# Side-chain preferences of a minibinder against EngB

The target is the probable GTP-binding protein EngB from unclassified Gammaproteobacteria: MNFNRTKFMQSASNITESPDDTGSEVAFVGRSNSGKSSAINVIVNQKNLARISKTPGRTQLINFFEVDKQHRLVDLPGYGYAKTSKKQQKEWGFMISEYLKYRQALKGIILIIDIRRGLMELDHAFLDFYLPLNKPLHVLLTKSDKLKKQARKKSFDSVQSIVGSVASVQLFSSLKQSGTEEAKGKILELLES

The starting design is an 88-residue minibinder: DDLAEFRRHRARARELLERGDDREHARELQRSARALLRALARASDRDSFLASLSPSARGTLRFASERFIYAQAGEPPPLEAQREFLRQ

The site is mostly helical. Binder helix 4 lies along it, resting F68 against target W92, I96, A125, F126 and F129, while binder R34 and R67 form salt bridges with target E121 and D128. Binder helices 2 and 3 reach the target loops bearing N134 and S165.

All structures and binding effects here come from computation, not measurement. Each round mutates the baseline, the best design so far.

## Round 1: L40W

Binder L40, in helix 2, packs against target L131. The L40W variant is predicted to bind less strongly than the baseline. Tryptophan keeps that contact and reaches target N134 and V166, but hydrogen bonds from binder A41 to target S165 and binder R46 to target N134 are lost. The large ring probably disturbs this polar edge.

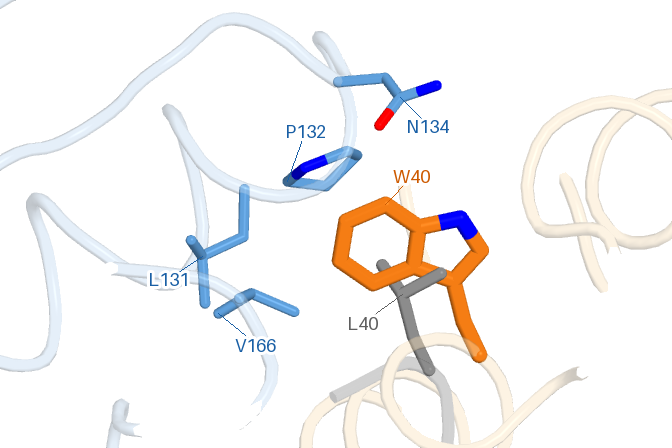
L40W beside target L131, N134 and V166, with the old side chain gray, the new one orange and target residues blue. These views use one predicted model apiece and draw its polar contacts as dashes; only those that persist from model to model count as bonds in the text.

## Round 2: A73D

Binder A73, in helix 4, lies against target K86 and K90. In mutant A73D, predicted binding is diminished. Aspartate only grazes target L122, and binder Q72 and E75 lose their respective bonds to target G80 and K90. Despite the nearby lysines, the spot seems to suit a methyl group better than a carboxylate, which is costly to desolvate.

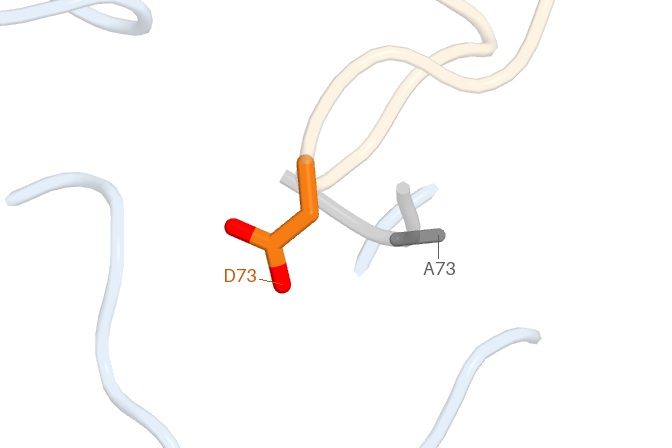
A73D, with the old binder laid onto the new pose and no target residue close enough to draw.

## Round 3: L40Y

L40Y replaces the binder leucine touching target L131 with tyrosine. One would expect this variant to bind far more weakly than the baseline. The complex cannot be placed reliably, but together with L40W the result suggests that large aromatics fit here less well than leucine.

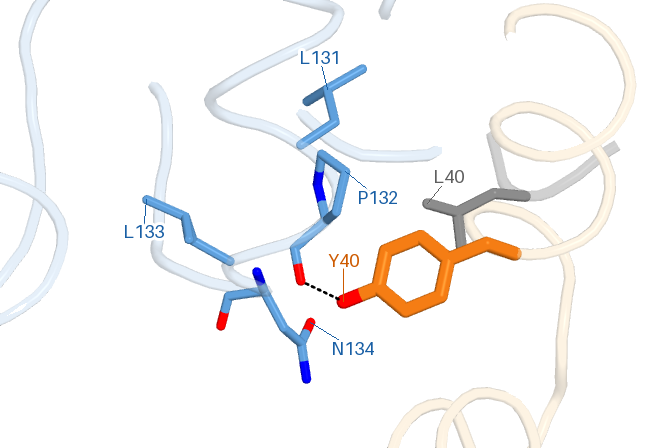
L40Y with target L131, P132, L133 and N134.

## Round 4: E75S

Binder loop residue E75 rests against target K90 and forms a salt bridge with it. E75S is computed to be an affinity-reducing change. Serine makes no lasting target contact, probably because it has neither the reach nor the charge to hold the lysine.

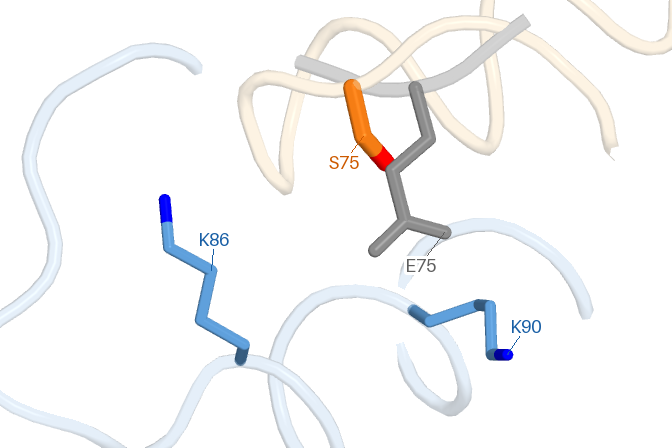
E75S with target K86 and K90.

## Round 5: L50M/L61Q

Binder L50, in helix 3, touches target N134, and binder L61, in helix 4, touches target P132. Of the baseline and L50M/L61Q, the better predicted binder is the baseline, by far. No dependable binding geometry emerges. Polar glutamine may be a poor partner for the proline ring, but the two mutations' effects cannot be separated.

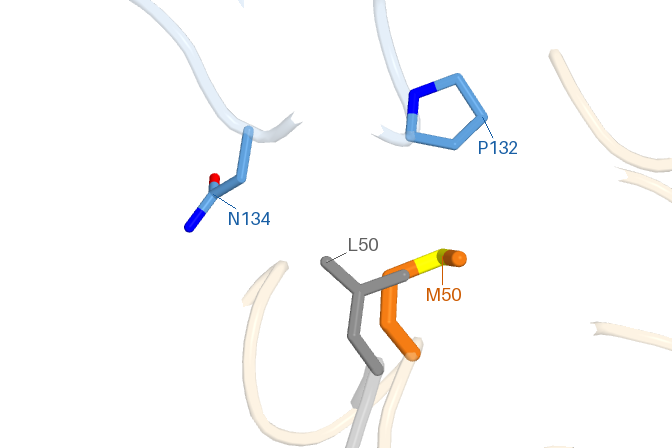
L50M with target P132 and N134.

## Round 6: S65F/Y70K

In binder helix 4, S65 contacts target F129 and Y70 lies against target K90. With S65F/Y70K applied, binding is expected to be greatly reduced. The binder's placement becomes uncertain. Phenylalanine might crowd target F129, or the new lysine might repel target K90; neither cause is isolated.

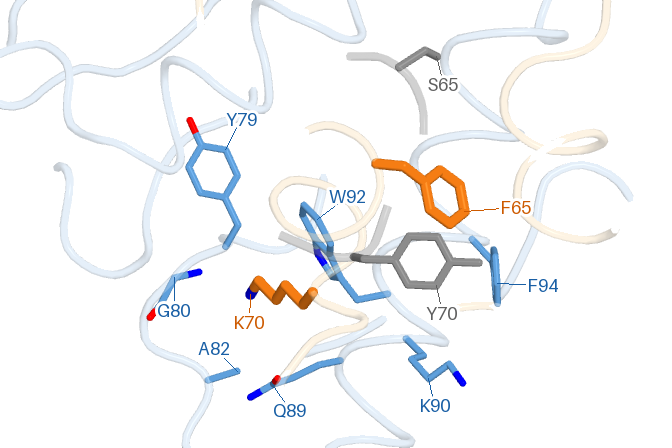
S65F/Y70K with target residues including Y79, Q89, K90, W92 and F94.

## Round 7: L61Y

L61Y changes only the binder leucine that meets target P132. The variant is predicted to bind much less strongly than the baseline. Its contacts cannot be assigned with confidence. As in round 5, removing this leucine accompanies a large loss, suggesting that the proline favors a nonpolar partner of moderate size.

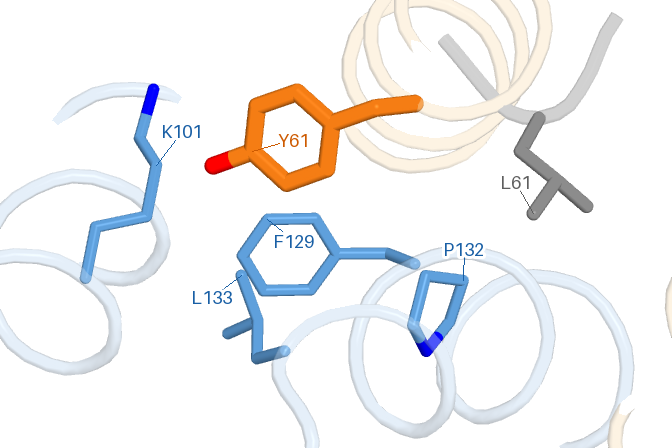
L61Y with target K101, F129, P132 and L133.

## Round 8: R46S/Q72F

Binder R46, in helix 3, hydrogen-bonds to target N134 and touches target V166. Binder Q72, in helix 4, sits among target Y79, Q89 and L122 and hydrogen-bonds to the target G80 backbone. In mutant R46S/Q72F, modelled binding is diminished. Serine merely brushes target N134, while phenylalanine adds contact with target W92 but cannot make the backbone bond. Either lost hydrogen bond could contribute.

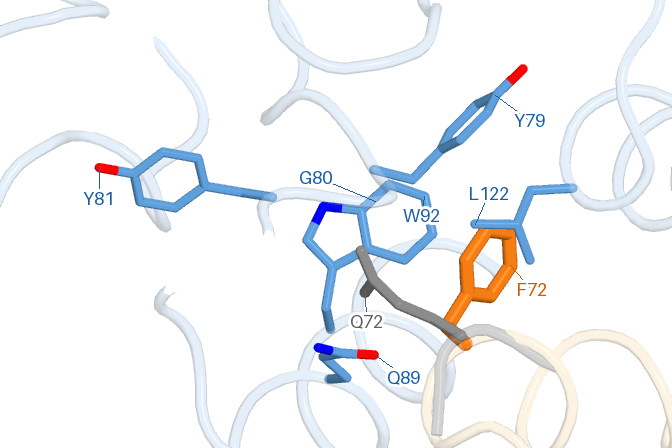
Q72F with target Y79, G80, Q89, W92 and L122.

## Round 9: Q72Y

Q72Y alone replaces the binder glutamine bonded to target G80. One would expect the variant to bind far more weakly than the baseline. Tyrosine adds contacts with target W92 and G93 but lacks the backbone bond, and binder A73 leaves target K86. As with phenylalanine, extra aromatic packing seems a poor substitute for a well-placed amide.

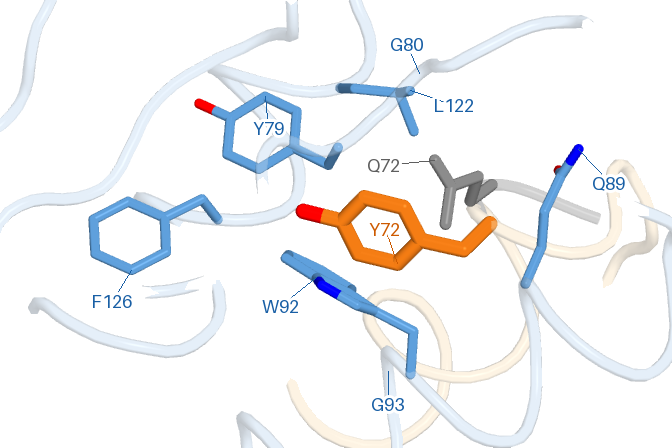
Q72Y with target residues including Y79, G80, W92 and G93.

## Round 10: P76V

Binder P76 lies in the loop after helix 4, without persistent target contact. P76V is computed to be an affinity-enhancing change and joins the baseline. Valine also stays clear of the target, so contacts do not explain the gain. Removing proline's backbone constraint may help the loop settle.

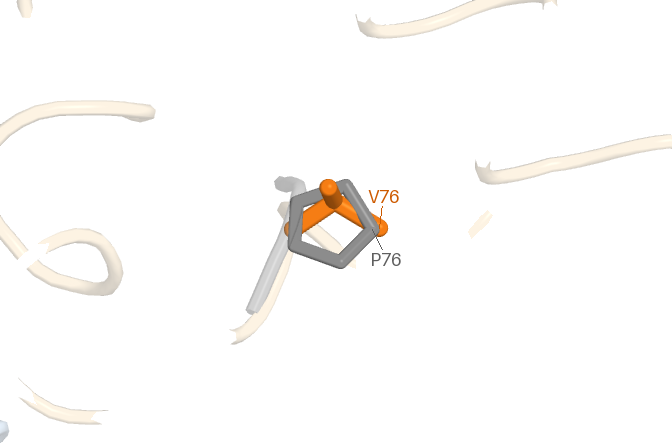
P76V, with no target residue near enough to draw.

## Round 11: H25T/R31E

Binder H25 and R31, both in helix 2, have no stable partner on the target. Of the baseline and H25T/R31E, the better predicted binder is the variant, and both mutations are carried forward. Neither new residue engages the target, and binder S65 loses its packing against target F129. The contacts do not account for the gain, and neither mutation can be credited alone.

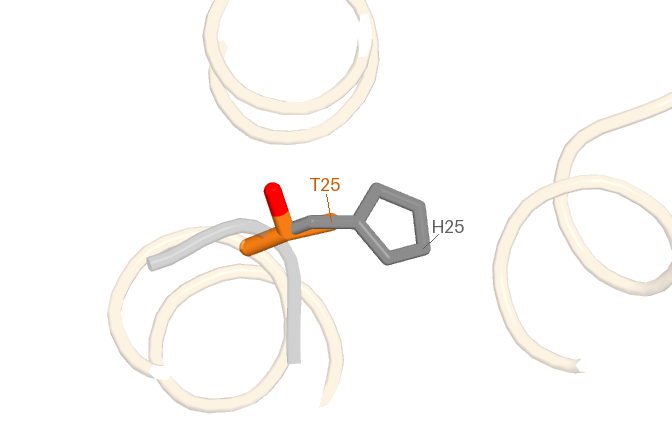
H25T, with no target residue within drawing range.

## Round 12: S65E

In the current baseline, binder S65 hydrogen-bonds to target K101. With S65E applied, predicted binding is roughly maintained, and serine stays. Glutamate forms a salt bridge with that lysine and touches target S97 and F129, but approaches the like charge of target E98. Repulsion may offset the gain, as may lost hydrogen bonds to target S165 and lost packing between binder F68 and target I96.

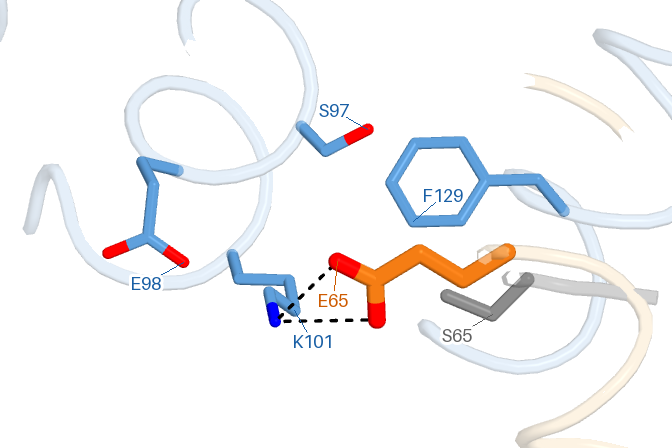
S65E with target S97, E98, K101 and F129.

## Round 13: E18D

Binder E18, in helix 1, makes no sustained target contact. The E18D variant is predicted to bind about as strongly as the baseline and is not kept. Aspartate retains the charge and remains off the interface, which probably explains the tolerance, although the backbone hydrogen bond between binder A73 and target K86 disappears.

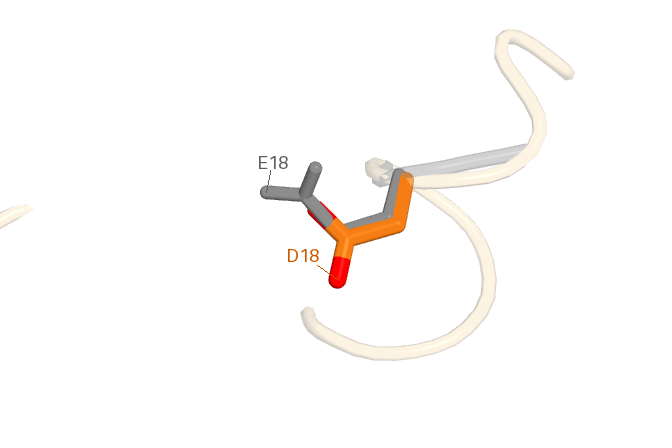
E18D, with no target residue close enough to show.

## Round 14: D47T

Binder D47, in helix 3, hydrogen-bonds to target N134. In mutant D47T, computed binding is essentially preserved, and the baseline stands. Threonine also bonds to that asparagine, suggesting that a polar group suffices here without a negative charge.

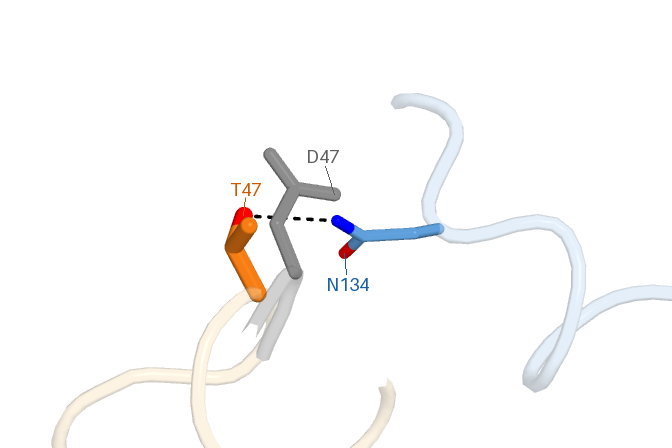
D47T with target N134.

## Round 15: A71M

Binder A71, in helix 4, only skims target L122 and A125. One would expect A71M to bind more weakly than the baseline. Methionine packs against both and against target E121, but binder F68 loses target I96, and binder A73 loses its backbone bond with target K86. The added bulk may shift the helix, though both losses also occur in neutral rounds and so explain little individually.

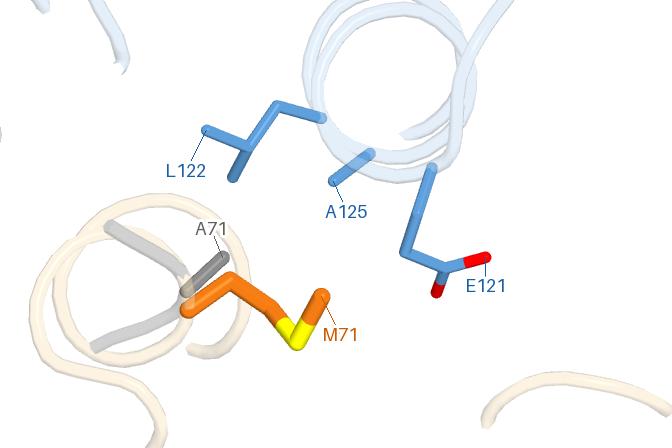
A71M with target E121, L122 and A125.

## Round 16: L37V

Binder L37, in helix 2, rests against target D128 and P132. L37V is predicted to be an affinity-enhancing change and enters the baseline. Valine keeps both contacts and adds target L131, although the backbone bond between binder A73 and target K86 is lost. The shorter, branched side chain may seat more snugly on this surface.

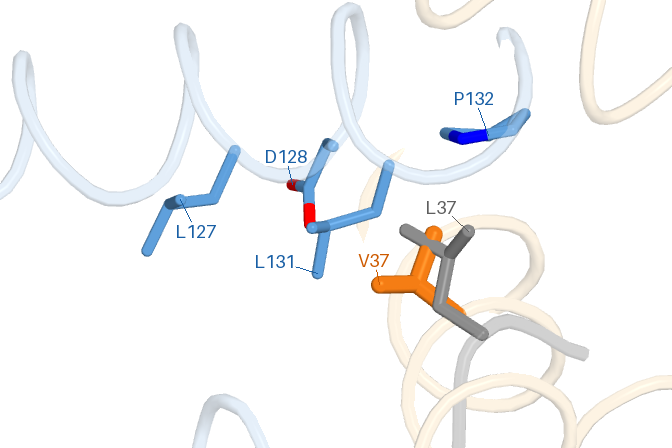
L37V with target L127, D128, L131 and P132.

## What EngB wants from a binder

The best design carries H25T/R31E/L37V/P76V and is predicted to bind far better than the start, with a confidently modelled interface.

Its sequence is: DDLAEFRRHRARARELLERGDDRETARELQESARALVRALARASDRDSFLASLSPSARGTLRFASERFIYAQAGEVPPLEAQREFLRQ

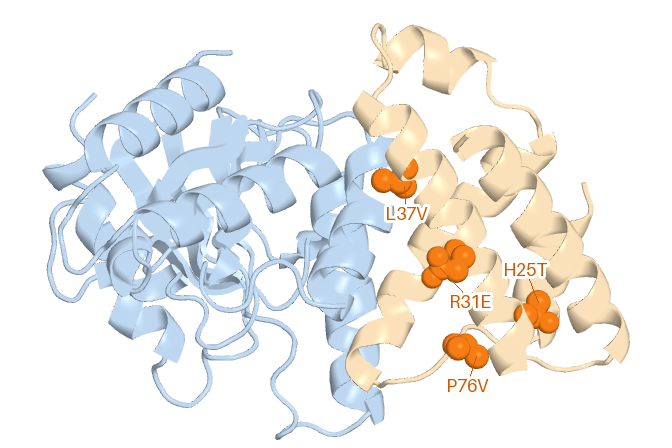
The whole final complex, with the target pale blue, the binder pale orange and side chains differing from the start as orange spheres.

The predictions favor aliphatic side chains of modest size against target L131 and P132: valine at binder position 37 and leucines at 40 and 61. They also favor binder Q72 bonded to the target G80 backbone, binder E75 paired with target K90, and alanines at binder 71 and 73. Binder F68 on the aromatic patch, R34 and R67 at the acidic patch, and A41 against target S165 carry much of the modelled interface, but are untested by mutation. Binder R46 and D47 hold target N134, with threonine an acceptable alternative at 47, and binder 65 accepts serine or glutamate opposite target K101.

The predictions disfavor aromatics at binder 40, 61 and 72, methionine at 71, aspartate at 73 and serine at 75. Added packing tends not to help when existing hydrogen bonds are lost, whereas mutations outside the contact surface can improve predicted binding.